# Side-chain replacements in a minibinder against esterase YqiA

Target, esterase YqiA from Gammaproteobacteria: MLIYIHGFNSSPESYKASLLKSCADKINMPDILEIPALSFDPAVATDQLLKIVQKYQQHNAMRPLCFIGSSLGGYYATWLAEKFDSRVVLINPAVKPYELFEDYLGFNRNIYTGEEYMLTMEHVEQLKKYRVKEITKPDRYLLMVQTGDEVLDYNQALEKYAAVPSIVEEGGGHEFIEFDRHLETVLAFCGINCLKAYS

Starting minibinder: GRREEYRQKRAVYRARQLVGVARRLEAAGDDDPGLVRFLRSRHDAIRGAARSFEPKYARQALRYLAVVRDYVERHQ

This is the structural model for those sequences.
Amino acid sequence: MLIYIHGFNSSPESYKASLLKSCADKINMPDILEIPALSFDPAVATDQLLKIVQKYQQHNAMRPLCFIGSSLGGYYATWLAEKFDSRVVLINPAVKPYELFEDYLGFNRNIYTGEEYMLTMEHVEQLKKYRVKEITKPDRYLLMVQTGDEVLDYNQALEKYAAVPSIVEEGGGHEFIEFDRHLETVLAFCGINCLKAYS
Amino acid sequence: GRREEYRQKRAVYRARQLVGVARRLEAAGDDDPGLVRFLRSRHDAIRGAARSFEPKYARQALRYLAVVRDYVERHQ
């Protein structure tokens, strides 16, 4: 089972989410992928994620999970991977997302969902509760960064995840340009063989 | 230092994203007052912050914000 965790003010209809959905459909495995529409509110978003994991564990207690997180979603994905001892793919992950949230204090609207909300310092402080100080089992992680990221200092990710397997590309940007080149690698890391599905 | 440089880079990136939102709305012919209010709010916040930026980041942000402002004023 794959859970894609989108970034701040994003949705299941974003670039990378749409690529993953199309790939799962193309290999006739649409049910392997969950892409929740997460709240801006960290306490609500993390509760949504926990409920999804608990539901799958109830129906398939021994079924493995893999998280795929982008930006803020990478921060949540690391927290979940450590909590549930799961594989995780991180795409331009945020290490200190509370610094990003400070840029968005006040009135906001998610352009994908139309949700209007007020971002406060309480929400910024809530994010700190989900910080993983030290990661464990580096081989459960795949780090993917592009050094041209305009939003995040990619060095923070390289430092936090120094011991993990990584794909580091020169240039690109925060959206992870040409992510489709890595779809097979990401799915294979999560235990899904796209070549078998096509043959 | 580097933290402050990325704060300014992020503001430029946000301004560019607002241009994208405005252009998609114009192309679609949508009349969405809530989205116009959002664009105005974010435009004003970034413009205010840009007063203290290094000149290169201020110029980049203001260039994008001019496009956003033009859209907002035509749809008030």

All structures and binding changes described here are computed from modelled interfaces, and none is measured.

## Binder arginines facing target Asp103 and Phe107

The first variant is R14I+R37H. Binder Arg14, in helix 1, rests against target Asp103 and Tyr104 and forms a salt bridge with the aspartate, while Arg37, in helix 2, grazes target Phe107 and Glu116. The pair is expected to weaken the complex. Ile14 retains only the Tyr104 contact, His37 lies against Phe107, and binder Arg3 gains a salt bridge to target Glu102. Losing the charge pair with Asp103 probably outweighs these additions.

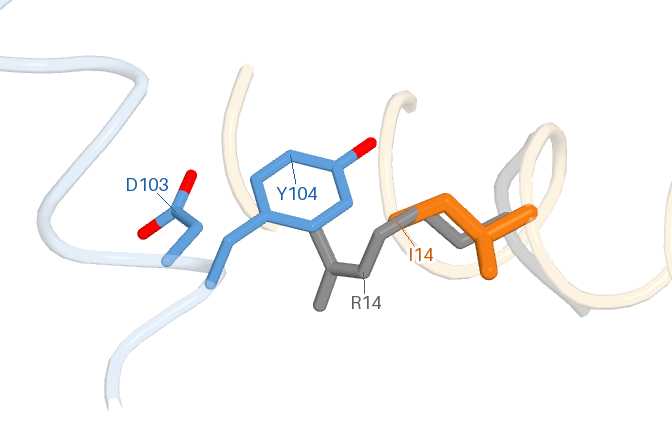
R14I beside target Asp103 and Tyr104, with the old side chain in gray, the new one in orange and target residues in blue. These views use one predicted model apiece and draw its polar contacts as dashes; only those that persist from model to model count as bonds in the text.

R10S+R37F changes binder Arg37 together with Arg10, which covers target Leu100 and Val151 from helix 1 and pairs with Asp103. The prediction is a large loss for binding. No reliable pose emerges, so new contacts cannot be assigned. Serine has neither the reach nor the charge of arginine, a plausible cause, although Phe37 may contribute.

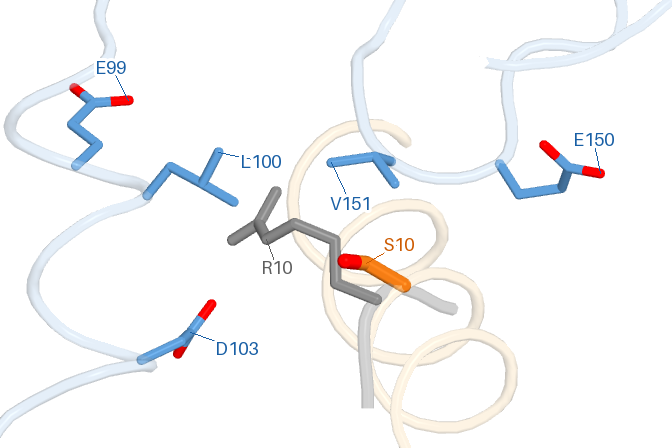
R10S with target Glu99, Leu100, Asp103, Glu150 and Val151.

## The target segment from Phe107 to Ile111, and Glu175

In Q17K+F38Y, the outgoing binder residues are Gln17 of helix 1, in marginal contact with target Glu175, and Phe38 of helix 2, which lies along target Phe107, Asn108 and Arg109. With these replacements, the binder is expected to bind more tightly. Tyr38 keeps the strand contacts and also reaches target Ile111, whereas Lys17 has no consistent partner. Broader aromatic coverage or added positive charge near an acidic surface could be responsible. Both replacements enter the parent sequence, the best design so far, on which subsequent variants are built.

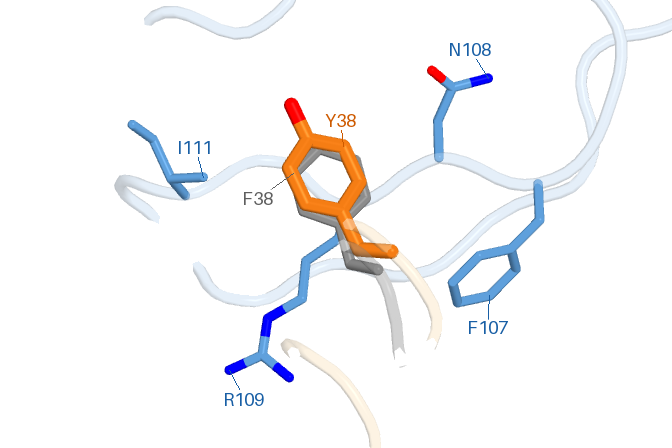
F38Y with target Phe107, Asn108, Arg109 and Ile111.

R7S+L35E replaces binder Arg7, which brushes target Asp103 from helix 1, and Leu35, which leans on target Arg109 from helix 2. This combination is expected to weaken the complex greatly. Ser7 still brushes Asp103, Glu35 forms a salt bridge with Arg109, and binder Arg37 forms one with target Glu116. However, target Phe107 loses its packing with Arg37 and its backbone hydrogen bond to binder Ser41. The new charge pairs seem to compensate poorly for a looser fit along the strand.

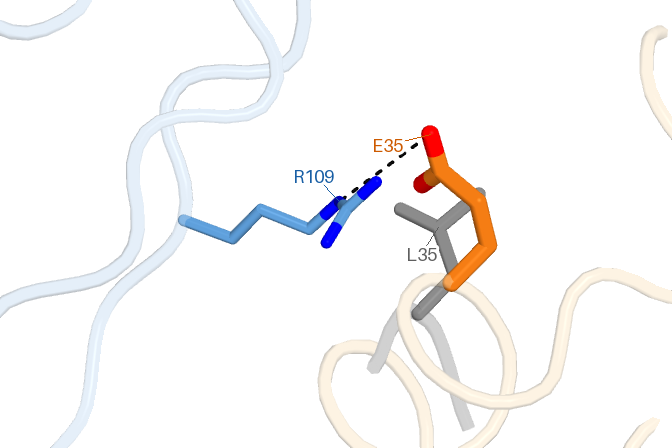
L35E beside target Arg109.

Y13H+L35D again alters the binder leucine beside target Arg109, along with Tyr13 of helix 1, which sits on target Glu150 and Val151 and hydrogen-bonds to Glu175. The modelled result is a loss for binding. His13 keeps the packing but bonds to Glu150 instead. Asp35 pairs with Arg109 without packing against it, and binder Ser41 again loses its hydrogen bond. Both acidic replacements at position 35 thus form a salt bridge within a poorer design, suggesting that leucine's nonpolar contact is worth more.

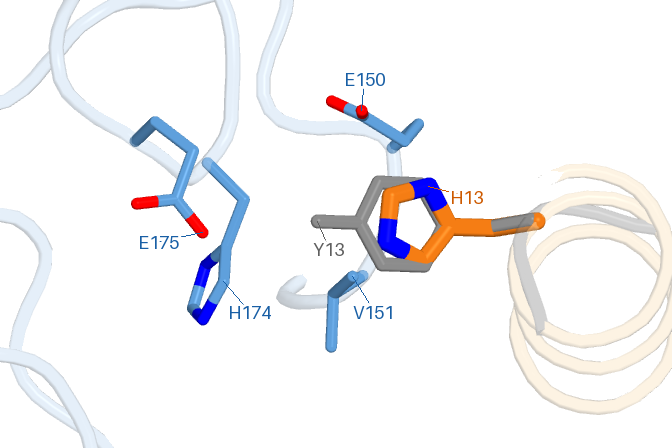
Y13H with target Glu150, Val151, His174 and Glu175.

L35Y+Y38D changes two binder residues that meet target Arg109, with Tyr38 also spanning Phe107, Asn108 and Ile111. With this pair, the binder is expected to bind far less tightly. Tyr35 only skims Ile111, Asp38 touches Arg109 alone, and binder Ser41 loses its hold on Phe107. A small carboxylate probably cannot cover the strand as a ring does, and an aromatic residue at position 35 does not restore that coverage.

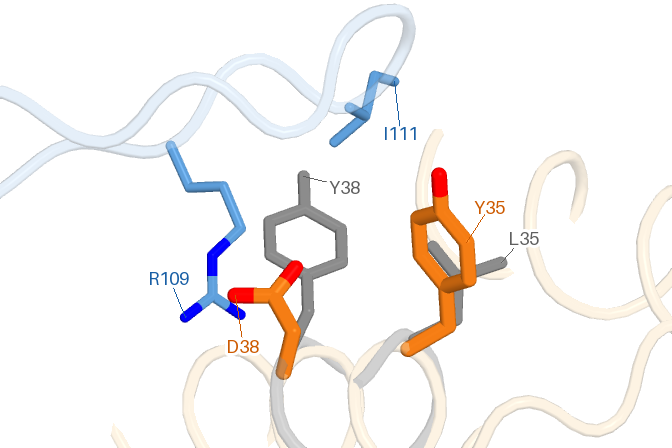
L35Y+Y38D near target Arg109 and Ile111, with the old binder laid onto the new pose.

## Helix 1 and the surface around target Leu100 and Val151

Y6R+R10W replaces binder Tyr6, which lies on target Leu152 and Asp153, and binder Arg10, the partner of target Leu100, Val151 and Asp103. The change is expected to weaken the complex severely. The model cannot place this binder with confidence. Removal of the tyrosine ring and the bulk of tryptophan are both possible causes, and the variant does not separate them.

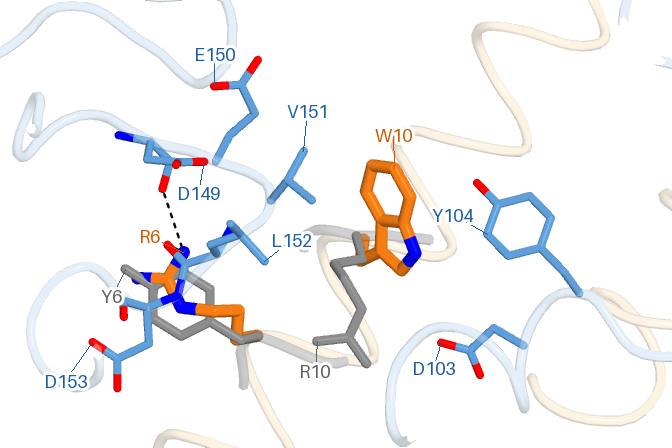
Y6R+R10W with target Asp103, Tyr104 and the loop from Asp149 to Asp153.

In R3E+R14K, binder Arg3 starts out paired with target Glu99 and close to target Lys96, while binder Arg14 engages target Asp103 and Tyr104. The computed outcome is a large loss for binding, with no dependable pose. Glutamate at position 3 might be repelled by Glu99 despite the nearby lysine. At position 14, lysine preserves the charge but lacks the flat guanidinium group that may suit this site.

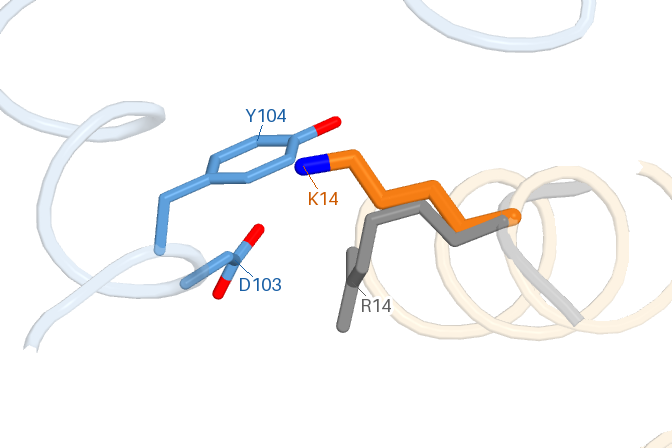
R14K near target Asp103 and Tyr104, with the variant laid onto the parent's pose.

R7K+R10F changes two binder arginines near target Asp103: Arg7 hardly reaches it, whereas Arg10 forms a salt bridge and also covers target Leu100 and Val151. With these replacements, the binder is expected to bind about as tightly, and the parent sequence is retained. Phe10 fits against target Leu100, Tyr104 and Val151, Lys7 makes no lasting contact, and binder Arg2 stops packing against target Asp153. Nonpolar contact appears able to offset the lost salt bridge, provided that the side chain fits, as serine and tryptophan may not.

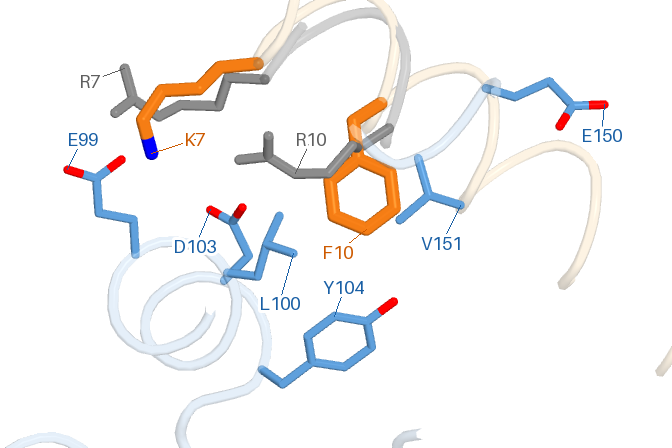
R7K+R10F with target residues including Leu100, Asp103, Tyr104 and Val151.

## Around target Phe107 and the Glu150 loop

R24E+R37L replaces binder Arg24, a helix 1 residue at the fringe of target Ile111, and binder Arg37, which in this parent rests on target Phe107. The pair is expected to leave the complex essentially unchanged and is not carried forward. Leu37 maintains the Phe107 contact, and Glu24 has no stable partner. Neither position seems to require a positive charge.

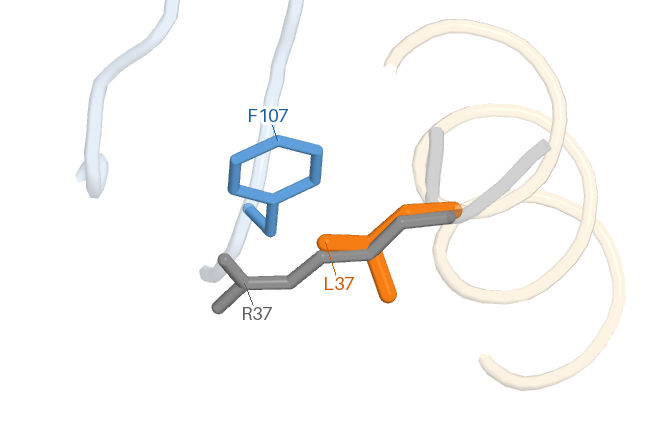
R37L beside target Phe107.

Y6E+R16P alters two helix 1 residues facing the same target loop: Tyr6, against Leu152 and Asp153, and Arg16, paired with Glu150. The prediction is a heavy loss for binding, and the binder's placement becomes uncertain. Either replacement could explain this. Glutamate brings negative charge to an acidic loop, while proline removes the salt-bridging side chain and tends to break a helix.

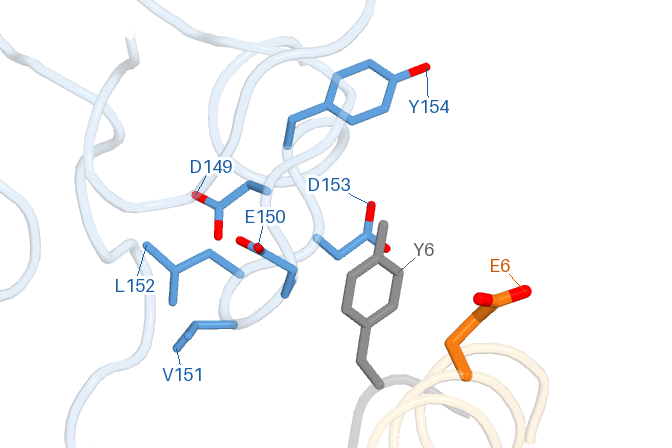
Y6E near target Asp149 through Tyr154, with the variant laid onto the parent's pose.

In R7Y+S41L, binder Arg7 has only a glancing contact with target Asp103, while Ser41 of helix 2 sits against target Phe107 and hydrogen-bonds to its backbone. With this pair, the binder is expected to bind much less tightly. No trustworthy arrangement of the chains is found. Leucine lacks a hydroxyl and may crowd the strand, though a contribution from Tyr7 cannot be excluded.

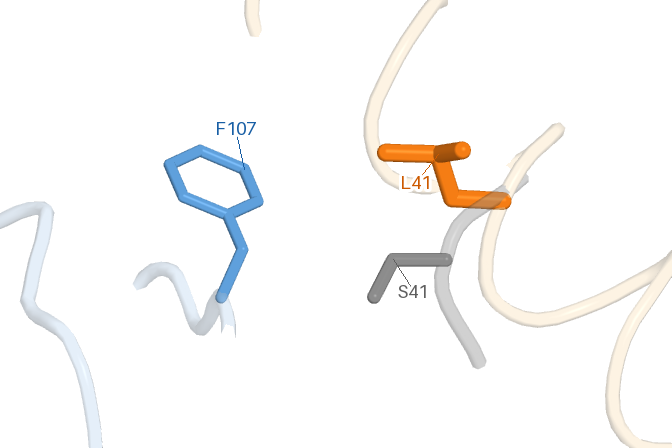
S41L beside target Phe107.

S41R+E54S changes the same binder serine and Glu54, a binder loop residue with no regular target contact. These replacements are expected to weaken the complex sharply. The pose is again unresolved. Since position 54 lies outside the modelled contacts, the simplest reading of both Ser41 variants is that a large side chain fits poorly beside target Phe107.

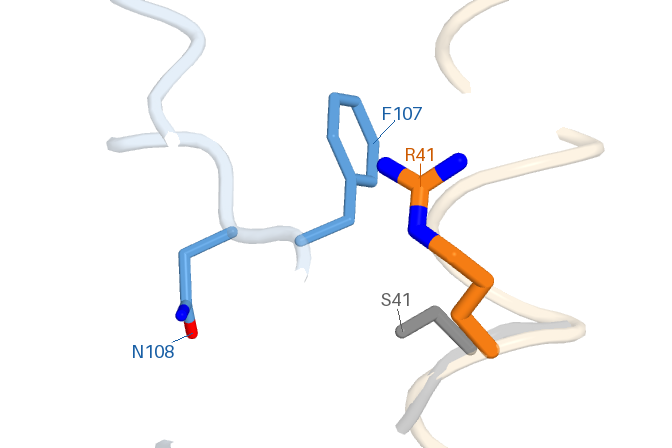
S41R near target Phe107 and Asn108, with the variant laid onto the parent's pose.

V21A+R42Q replaces Val21 of helix 1, which touches target Ile111, and Arg42 of helix 2, which lies on target Tyr104 and hydrogen-bonds to the backbone of Asp103, Leu105 and Phe107. The model rates this a gain for binding, and both replacements join the parent sequence. Ala21 still meets Ile111, but Gln42 only grazes Phe107.

Elsewhere, binder Arg3 pairs with target Glu102, Tyr6 reaches target Glu150, and Arg10 bonds to the backbone of target Val151. Binder Arg14 loses its packing against Asp103, Arg37 its packing against Phe107, and Ser41 its hydrogen bond. The local contacts do not explain the gain, but smaller side chains may let helix 1 settle more favorably.

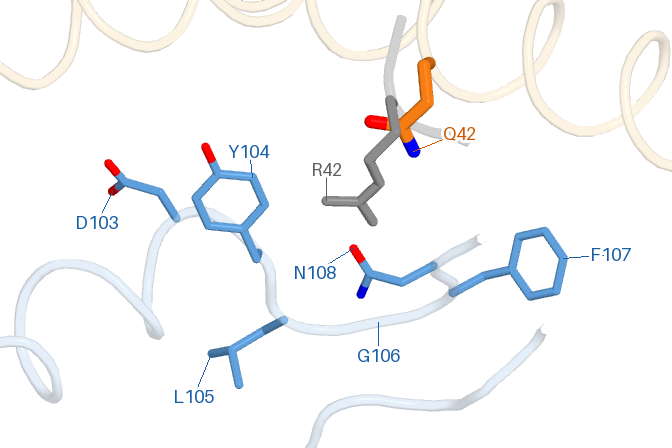
R42Q with target residues Asp103 through Asn108.

## Polar contacts at target Asp153, Glu175 and Arg109

R2H+Y13R replaces binder Arg2, which forms a salt bridge with target Asp153, and binder Tyr13, which here covers target Glu150, Val151 and His174 and bonds to Glu175. With these changes, the binder is expected to bind less tightly. His2 hydrogen-bonds to Asp153. Arg13 pairs with both glutamates but gives up His174, and binder Arg3 loses its bridge to target Glu102. As with Y13H, the result suggests that tyrosine's ring and hydroxyl suit this site, although neither variant isolates position 13.

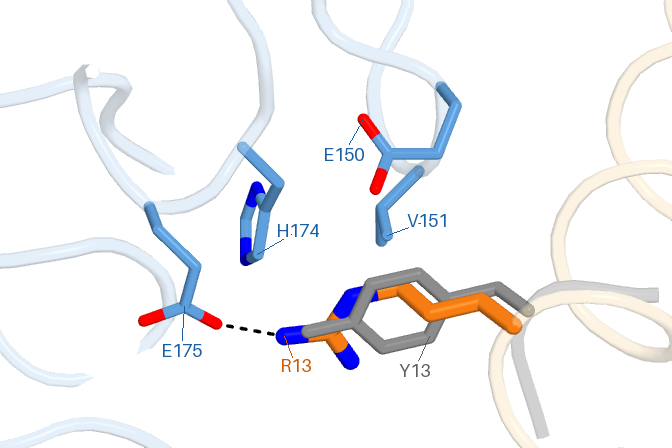
Y13R with target Glu150, Val151, His174 and Glu175.

R7Y+D32E changes binder Arg7, at the edge of target Asp103, and Asp32, a binder loop residue paired with target Arg109. The combination is expected to weaken the complex. Tyr7 now lies against Asp103 and Glu32 preserves the salt bridge, so the contacts offer no clear explanation. The predicted loss is smaller than for R7Y+S41L, consistent with a cost from Leu41 there, although the parents differ.

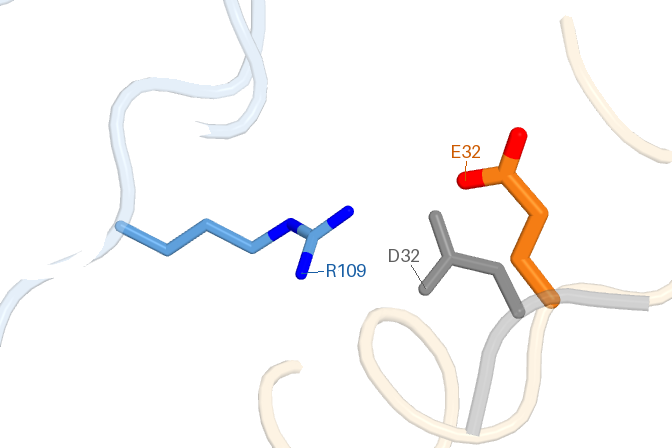
D32E beside target Arg109.

## Both helices near target Ile111

In L18Y+Y38F, Leu18 of helix 1 has no persistent target contact, and Tyr38 of helix 2 lies along target Phe107, Asn108 and Arg109. The predicted effect is a gain for binding, and the variant becomes the parent sequence. Tyr18 reaches target Ile111, as does Phe38, which also keeps the strand contacts. Enclosing this nonpolar side chain with two rings is a likely benefit. The return to phenylalanine suggests that the hydroxyl at position 38 is dispensable, and that Lys17 may have contributed to the gain with Q17K+F38Y.

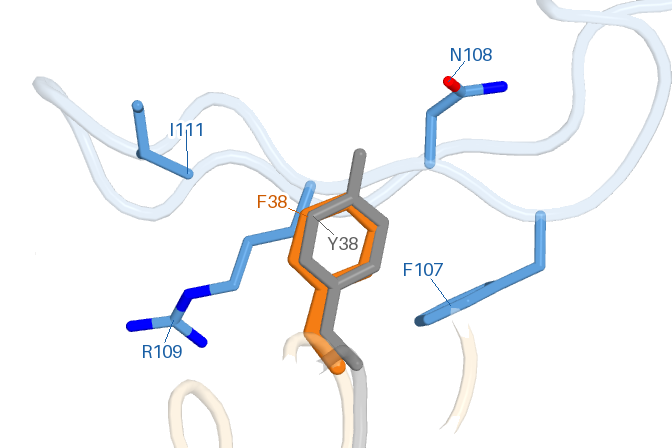
Y38F with target Phe107, Asn108, Arg109 and Ile111.

Y18V+G34R replaces the binder tyrosine beside target Ile111 and Gly34 of helix 2, which lightly contacts target Arg109 and Glu116. With this pair, the binder is expected to bind far less tightly. Val18 makes no sustained contact, and Arg34 merely skims Glu116. Binder Phe38 loses Ile111, Lys17 loses a hydrogen bond to target Tyr112, and Asp32 loses its bridge to Arg109. Valine is probably too short to reach the target, and Arg34 may repel or displace Arg109.

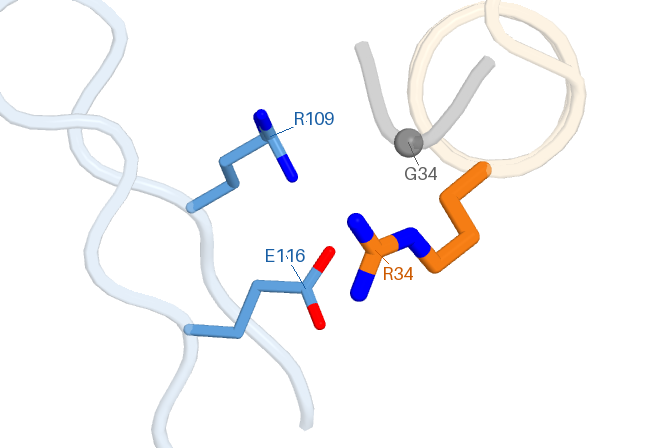
G34R with target Arg109 and Glu116.

## The interface as a whole

The best design overall is the L18Y+Y38F variant, which differs from the start by Q17K+L18Y+V21A+R42Q. Its interface is modelled with confidence, and it is predicted to bind far better than the starting minibinder.

Final sequence: GRREEYRQKRAVYRARKYVGAARRLEAAGDDDPGLVRFLRSQHDAIRGAARSFEPKYARQALRYLAVVRDYVERHQ

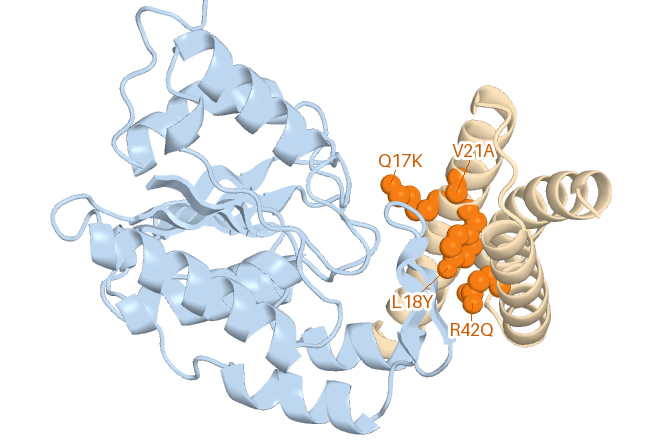
The final complex, with the target in pale blue, the binder in pale orange and side chains that differ from the start as orange spheres.

The predictions favor a positively charged helix 1 against the target's acidic surface. Binder Arg2, Arg3, Arg16 and Lys17 pair with target Asp153, Glu102, Glu150 and Glu175, respectively, while binder Arg10 and Arg14 share target Asp103. Tyrosines at binder positions 6 and 13 cover the target loop around Val151. Position 10 appears to need substantial contact with target Leu100 and Val151, which arginine or phenylalanine can supply.

From target Phe107 to Ile111, the predictions favor nonpolar coverage: aromatic rings at binder positions 18 and 38, and leucine at 35, with binder Asp32 supplying the countercharge to target Arg109. They also favor a small residue at binder position 41, and alanine at 21 together with glutamine at 42. Positions 24 and 37 tolerate some change.

The binder changes to avoid, by these predictions, are acidic residues at positions 3, 6, 35 and 38, proline within helix 1, short side chains at 10 and 18, and bulky ones at 34 and 41. An added salt bridge is no assurance of tighter predicted binding when packing is lost with it. Because every variant carries two replacements, each of these single-position preferences remains an inference.